Designing a nanobody against a Sporosarcina DUF4351 protein

A glutamine ends the target chain, on a short tail just beyond a helix, and it forms part of the site where our nanobody sits. The target is a DUF4351 domain-containing protein from Sporosarcina, possibly just one domain of it. All structures and binding effects here are computed rather than measured, so they may be mistaken.

Target sequence: MTLADQWREEGLQKGIEKGKQIGKEEALAEVAANQLTERFGKLPVDIKDAIMRADSIALGLLLSNIFRYESVEDVWKYIQ

Starting nanobody: QVQLVESGGGLVQAGGTLKLSCAASGSTSGIYTMAWYRQAPGKQRELVASINSRDYTYYADSVKGRFTISKDNAENTLYLRMNSLKPEDTAVYYCKAKSAYGNDAKEYWGQGTQVTVSS

Predicted starting complex, target first:
Amino acid sequence: MTLADQWREEGLQKGIEKGKQIGKEEALAEVAANQLTERFGKLPVDIKDAIMRADSIALGLLLSNIFRYESVEDVWKYIQ
Amino acid sequence: QVQLVESGGGLVQAGGTLKLSCAASGSTSGIYTMAWYRQAPGKQRELVASINSRDYTYYADSVKGRFTISKDNAENTLYLRMNSLKPEDTAVYYCKAKSAYGNDAKEYWGQGTQVTVSS
């Protein structure tokens, strides 16, 4: 196995893992947006944008606490 | 469990530039977002800029176009480059990190660094 083969394989594995992480984040963001909209109505633009940009850790924490929210603004506790 | 140490503050003339640094140490693997806040005398602490693990950034309207947040994951260091500084930017600047803890988030704060912009 050459050094070039090693670098090519490492790049492919990083690309696969990044794609899995992006897919997870997009799915969690969609669920979060849908759940918050169902409970609070149309989302403020800044909150919708923040949700769509959040990582999976932030989205998981946001969703884990959603039943405790008094308003949609409570998402800021986990995103920002 | 996470320690944050800011540096780079000081006195600068209006129109000048400063670069703030925040070194993170300790149990840093759980950190998922970092941010700069500031507090001017008689004002509430306000978010200036943030960056998450996806490298998405947010800027307060008052600093947009003038300030740039960035991070160096290898060095666990957060930066704020501040251009075109105004007297209104005078404040103590704080570094914040959020880390996952169970089903909640834990916040860590630095001691702050003073930025003073003279006219």
């Amino acid at each position: 196995m050459t050094l070039a083969d090693q670098w090519r394989e490492e790049g492919l594995q990083k690309g696969i893992e990044k794609g899995k992480q992006i897919g997870k984040e997009e799915a969690l963001a969609e669920v979060a947006a849908n759940q918050l909209t169902e409970r609070f109505g149309k989302l403020p633009v800044d909150i919708k944008d923040a949700i769509m940009r959040a990582d999976s850790i932030a989205l998981g924490l946001l969703l884990s606490n959603i039943f405790r929210y008094e308003s949609v603004e409570d998402v800021w506790k986990y995103i920002q | 469990q996470v320690q944050l140490v800011e540096s780079g503050g000081g006195l600068v003339q209006a129109g000048g530039t400063l670069k703030l640094s925040c070194a993170a140490s300790g149990s840093t693997s759980g950190i998922y977002t970092m941010a700069w806040y500031r507090q001017a005398p008689g004002k509430q602490r306000e978010l200036v800029a943030s960056i998450n693990s996806r490298d998405y950034t947010y800027y307060a309207d008052s600093v947009k176009g003038r300030f740039t947040i960035s991070k160096d994951n290898a060095e666990n260091t957060l930066y704020l480059r501040m251009n075109s500084l105004k007297p209104e930017d005078t404040a103590v600047y704080y570094c914040k990190a959020k880390s996952a803890y169970g089903n909640d988030a834990k916040e860590y704060w630095g001691q702050g660094t003073q930025v003073t912009v003279s006219s």

Residues are numbered sequentially along each chain, not by an antibody scheme. Each step mutates the template, the best design so far, and is compared with it. Mutations are always in the binder.

We begin in CDR2, where Tyr56 lies against the target's Arg53. What happens when Y56F removes its hydroxyl?

Result: Predicted affinity is about the same, and the template stays. Phe56 also rests on Arg53, so the hydroxyl seems to add little.

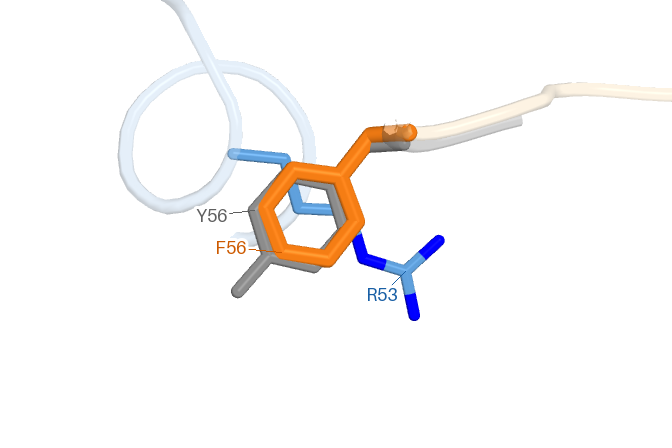
Y56F beside the target's Arg53, with the old side chain gray, the new one orange and target residues blue. Here and below, any dashes link polar atoms that lie close in one sampled model; the text goes by what most predictions agree on, which may be fewer bonds.

Thr33 in CDR1 only grazes the target's Ile79. How does T33I fare?

Result: The mutant is predicted to bind better and becomes the template. Ile33 settles against the target's Ile79 and Gln80, although binder Arg54 loses contact with Arg53 and binder Lys98 stops resting on Gln80. A larger, nonpolar side chain probably suits the hydrophobic Ile79.

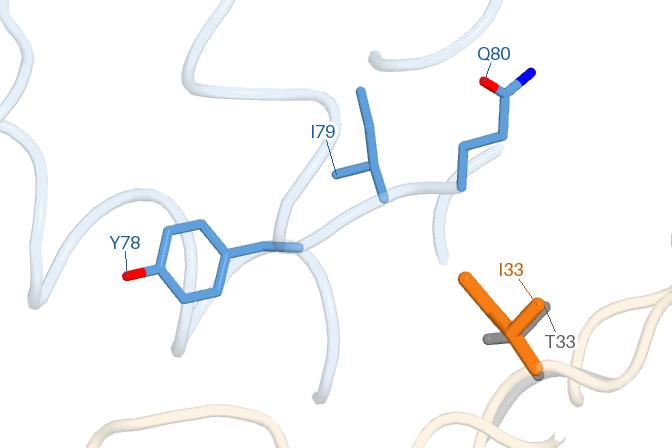
T33I with the target's Tyr78, Ile79 and Gln80.

Asn52 in CDR2 hydrogen-bonds to the backbone of the target's Arg53. What does N52E do?

Result: Computed binding goes down sharply, and the mutation is dropped. The variant has no reliable placement on the target, so any explanation is tentative. Glutamate cannot donate a hydrogen bond to a backbone carbonyl, and it would bring negative charge near the target's Asp55.

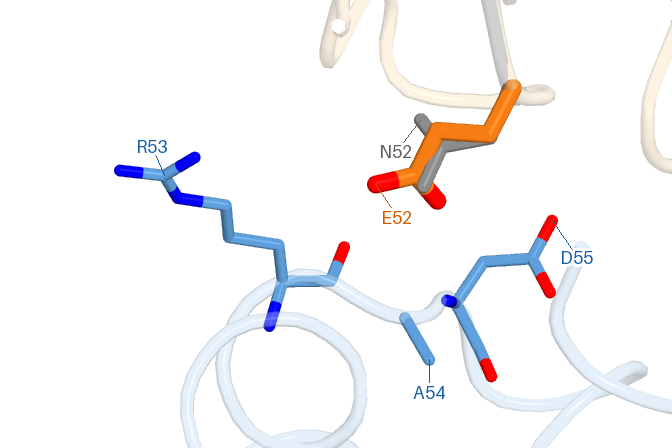
N52E laid onto the template's pose, with the target's Arg53, Ala54 and Asp55.

In CDR3, Gly102 brushes the target's Leu61. What if G102Y puts a ring here?

Result: This is predicted to impair binding and is not kept. Tyr102 finds no lasting partner. Binder Tyr32 loses its hold on the target's Tyr78, and binder Asn103 its backbone hydrogen bond to Asn65, despite new CDR2 contacts with Arg53 and Ala50. The loop may need glycine's small size or flexibility.

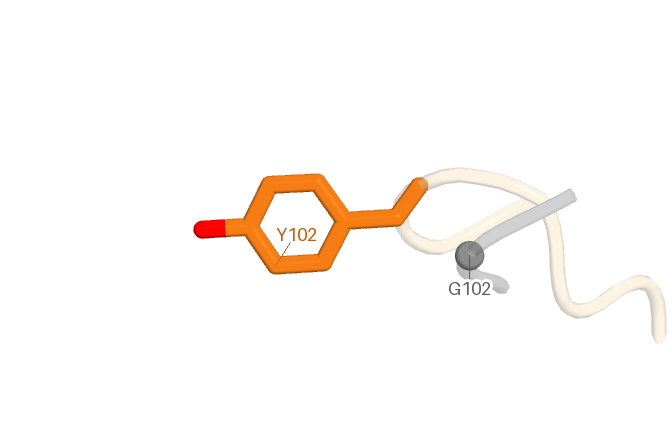
G102Y, with the old binder laid onto the new pose and no target residue near enough to draw.

Back in CDR2, Tyr56 still leans on the target's Arg53. How does the design respond to Y56S?

Result: Predicted affinity is higher, making this the new template. Ser56 hardly reaches Arg53, but binder Tyr58 now lies against it. Binder Ser53 gains a backbone hydrogen bond to Asp55 and Lys98 rests on Gln80 again, while Arg54 gives up contacts with the target's Met52 and Asp55. Removing the ring may let its neighbours seat better.

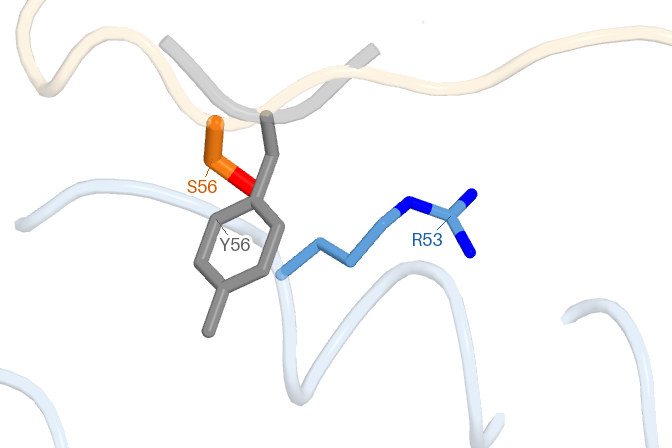
Y56S with the target's Arg53.

The binder's Ser53, in CDR2, hydrogen-bonds to the target's Asp55 through both side chain and backbone. What follows from S53E?

Result: The mutation is expected to hurt, so serine stays. Only the backbone bond survives, though binder Asp104 gains a hydrogen bond to Tyr78. A hydroxyl donor has become a carboxylate, which probably repels Asp55.

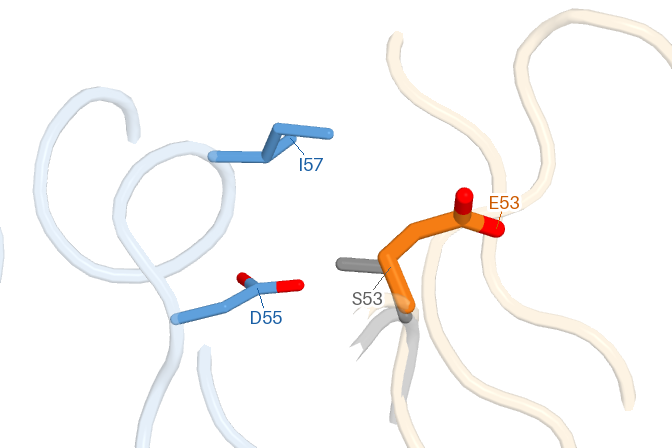
S53E with the target's Asp55 and Ile57.

Lys98 in CDR3 lies along the target's Lys77 and Gln80 and hydrogen-bonds to their backbones. What is the effect of reversing its charge with K98D?

Result: The variant is predicted to bind far worse and is discarded. Asp98 scarcely meets Gln80, the pose shifts, and binder Lys96 loses its own bond to the Gln80 backbone. Exposed carbonyls at the end of a helix, and a chain's terminal carboxylate, generally favor positive donors, which would explain the poor fit of a short acid.

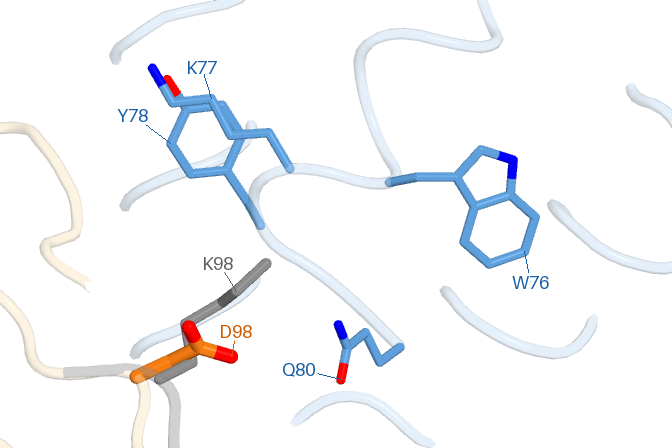
K98D with the target's Trp76, Lys77, Tyr78 and Gln80.

Tyr58 in CDR2 rests on the target's Arg53. Where does Y58R lead?

Result: Computed binding goes down, and the template is unchanged. Arg58 lies against the target's Trp76 instead. Binder Arg54 and Thr57 pick up contacts, but Lys98 no longer rests on Gln80. A ring is plausibly a better neighbour for Arg53 than another positive charge.

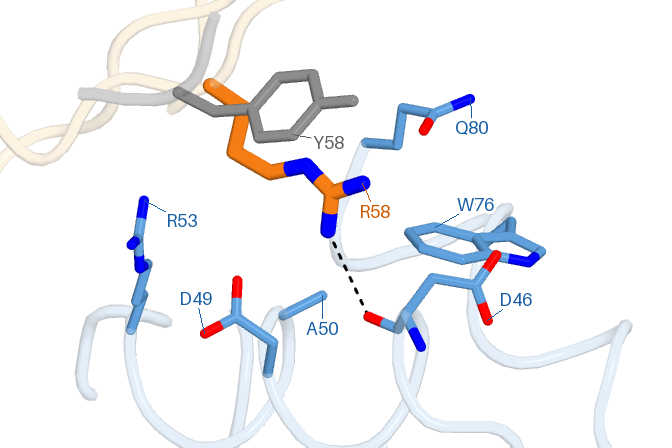
Y58R with nearby target residues, including Arg53, Trp76 and Gln80.

Ser56 makes only glancing contact with the target's Arg53. How does S56W compare?

Result: Predicted affinity is lower, so Ser56 remains. Trp56 reaches Arg53 and binder Arg54 regains Asp55, but Tyr58 comes off Arg53 and Lys98 loosens on Gln80. Together with the tyrosine and phenylalanine versions, this suggests that a ring at 56 competes with Tyr58.

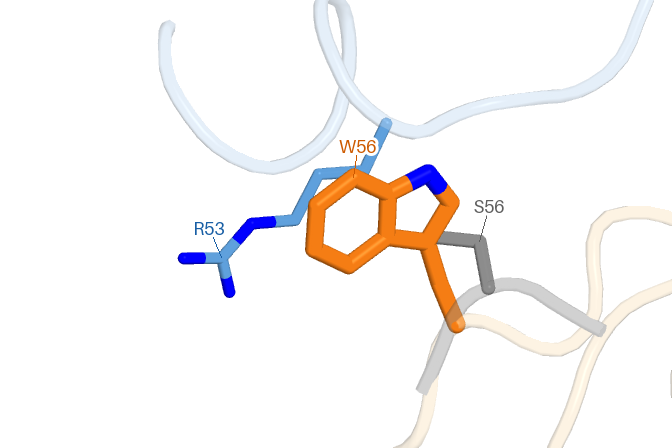
S56W with the target's Arg53.

Asp104 in CDR3 forms a salt bridge with the target's Lys77. What does D104P bring?

Result: It is predicted to impair binding severely and is set aside. Pro104 touches the target's Leu61 and Tyr78, but the salt bridge is gone, as are the hydrogen bonds from binder Lys98 to Gln80 and from Asn103 to Asn65. Both the lost charge and proline's rigid backbone could be responsible.

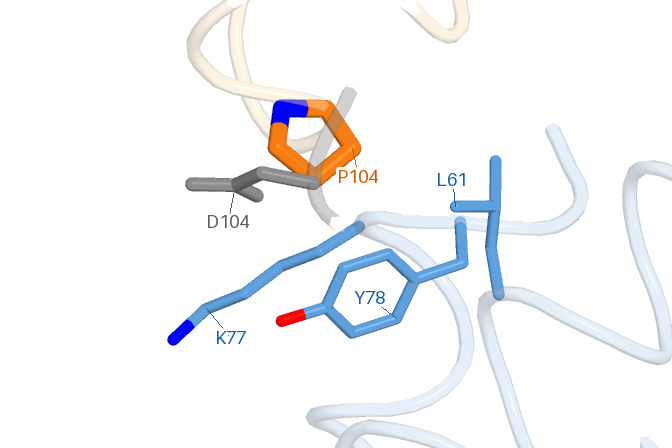
D104P with the target's Leu61, Lys77 and Tyr78.

Lys98 holds the target's Lys77 and Gln80 by their backbones, while Asp104 pairs with the charge of Lys77. What happens with K98Q/D104F?

Result: Computed binding goes down steeply, and neither mutation is kept. Gln98 retains only the bond to the Lys77 backbone, and Phe104 lies against the target's Arg68. Binder Tyr37 gains a hydrogen bond to Gln80 while Lys96 loses its own. Removing the charged groups is a likely cause, though the blame cannot be divided between the mutations.

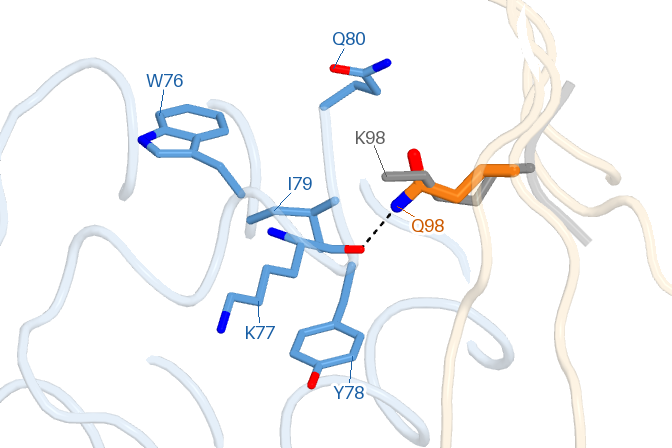
K98Q with the target's Trp76 through Gln80.

Ile33 sits against the target's Ile79 and Gln80, and Asn52 bonds to the Arg53 backbone while touching Asp55. How does I33M/N52F turn out?

Result: The pair is predicted to bind worse, leaving the template as it is. Met33 keeps the same partners, and Phe52 spreads across the target's Arg53, Ala54, Asp55, Ala58 and Ile79. However, the hydrogen bond from 52 disappears, along with binder Ser53's backbone bond to Asp55 and Lys98's packing against Gln80. Broader contact may not repay lost hydrogen bonds, although Met33 could also contribute.

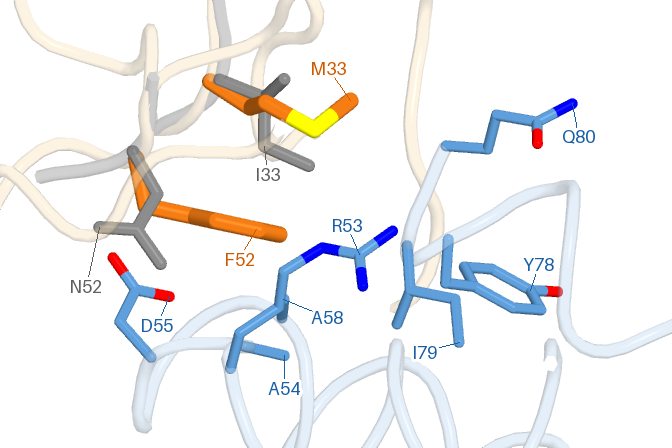
I33M/N52F with target residues including Arg53, Asp55, Ile79 and Gln80.

Take the same two residues, Ile33 by the target's Ile79 and Gln80, and Asn52 by Arg53 and Asp55. What about I33P/N52R?

Result: Predicted affinity is much lower, and both mutations are dropped. No trustworthy pose emerges. Proline could distort CDR1, or arginine could be too long for the space at 52, but this step cannot tell us which.

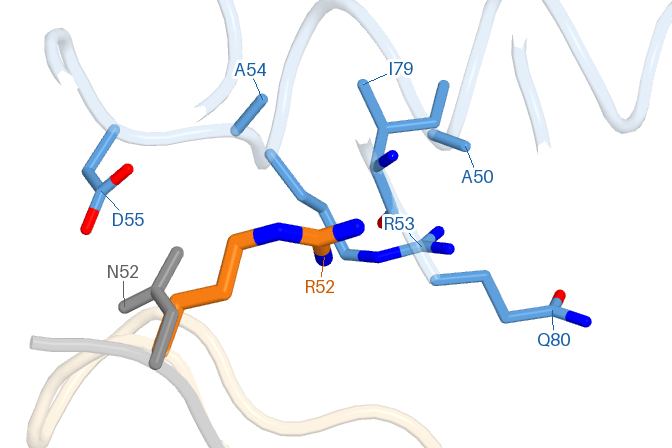
N52R laid onto the template's pose, with target residues including Arg53, Asp55 and Ile79.

Binder Ser53 hydrogen-bonds to the target's Asp55, whereas Glu107 in CDR3 has no regular partner on the target. What comes of S53T/E107D?

Result: Together they are predicted to improve binding, and both enter the template. Thr53 keeps the side-chain bond to Asp55, though not the backbone one, and Asp107 also makes no lasting contact. The contacts do not explain the gain, and neither mutation can be credited alone.

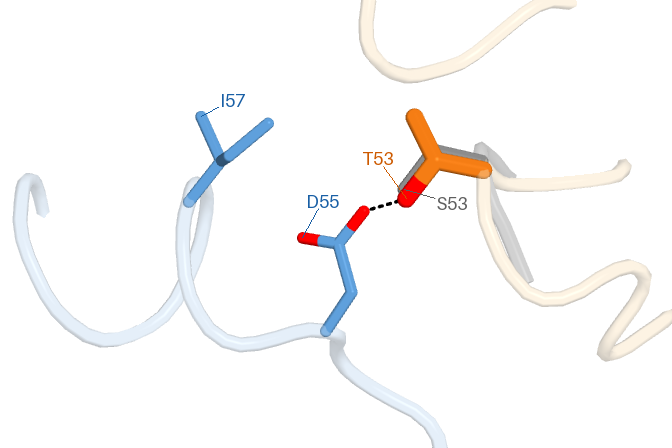
S53T with the target's Asp55 and Ile57.

Neither Tyr101 nor Lys106 in CDR3 touches the target consistently. What does Y101T/K106I do?

Result: Computed binding is essentially unchanged, so the template stands. The new side chains also stay clear of the target, which probably explains the indifference.

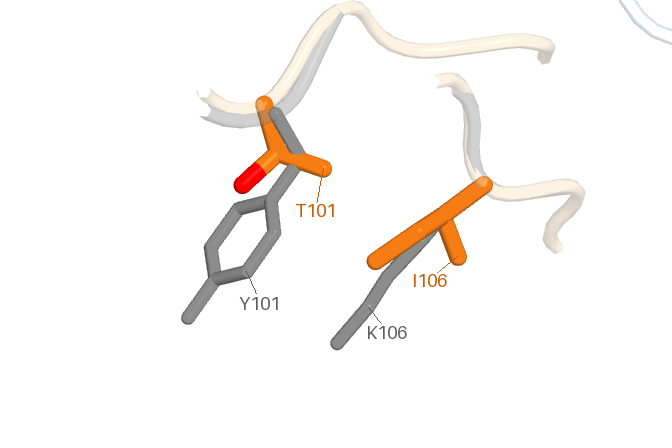
Y101T/K106I, with no target residue near enough to draw.

Gly30 in CDR1 has no persistent target contact. How does G30S fare?

Result: It is expected to make little difference and is not adopted. Ser30 finds no partner either.

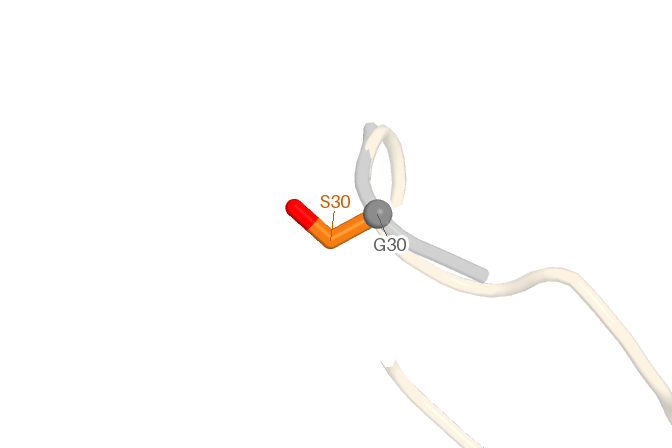
G30S, with no target residue near enough to draw.

Lys106 still lacks a regular partner on the target. What does K106I do by itself?

Result: Predicted affinity stays about level, and lysine remains. Ile106 makes no lasting contact, suggesting that the earlier pairing with Y101T did not hide two opposing effects.

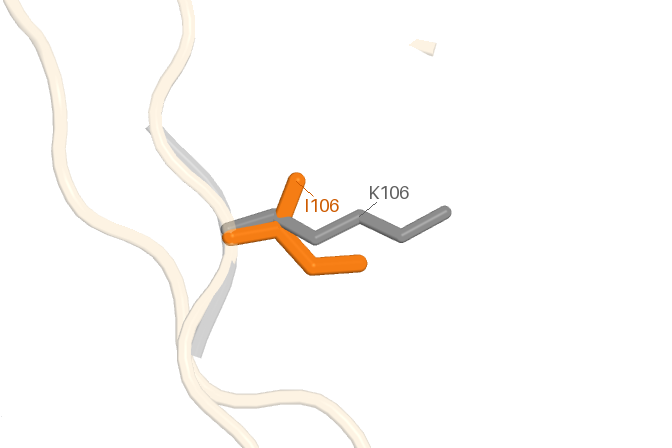
K106I, with no target residue near enough to draw.

Asn52 bonds to the backbone of the target's Arg53, and Tyr58 lies against the same residue. What happens with N52G/Y58I?

Result: This variant is predicted to bind much worse and is not carried forward. Ile58 still touches Arg53, but Gly52 loses the hydrogen bond and merely skims Asp55. That loss fits the other changes at 52, though removing the ring at 58 may matter too.

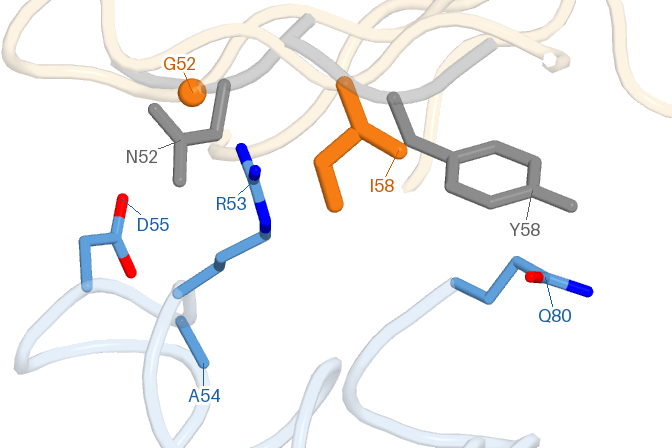
N52G/Y58I with the target's Arg53, Ala54, Asp55 and Gln80.

The best design overall carries T33I/S53T/Y56S/E107D. It is predicted to bind far better than the starting nanobody, and its interface is modelled with confidence.

Final nanobody: QVQLVESGGGLVQAGGTLKLSCAASGSTSGIYIMAWYRQAPGKQRELVASINTRDSTYYADSVKGRFTISKDNAENTLYLRMNSLKPEDTAVYYCKAKSAYGNDAKDYWGQGTQVTVSS

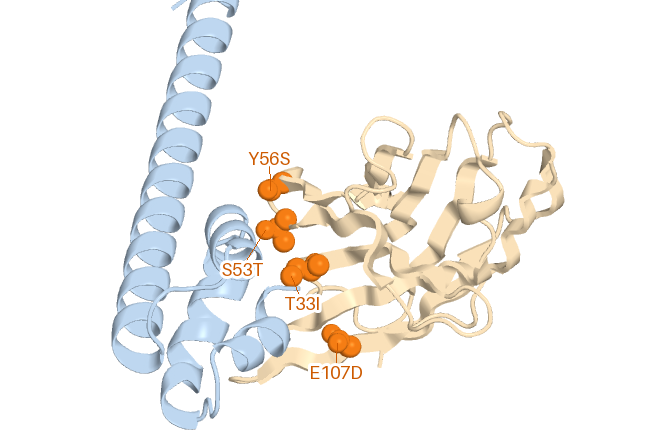
The final complex, with the target pale blue, the binder pale orange and side chains that differ from the start as orange spheres.

So what does this target want? At its chain end, the predictions favor long, positive donors, with binder Lys96 and Lys98 bonding to the Gln80 backbone and Lys98 also to that of Lys77. They favor an acid at 104 to pair with the target's Lys77, and a nonpolar side chain such as isoleucine at 33 against Ile79.

In CDR2, they favor asparagine at 52 for the target's Arg53 backbone, a small hydroxyl residue at 53 for Asp55, and a small residue at 56 that leaves Arg53 to Tyr58. Other modelled contacts were never tested by mutation: binder Tyr32 against Ile57, Ala58, Leu61 and Tyr78, Arg54 in a salt bridge with Glu25, and Asn103 bonded to Ser64 and Asn65.

Binder positions 30, 101 and 106 appear tolerant. The predictions argue against acids at 52, 53 or 98, rings at 56 or 102, arginine at 58, proline at 104, and trading hydrogen bonds or a salt bridge for extra bulk.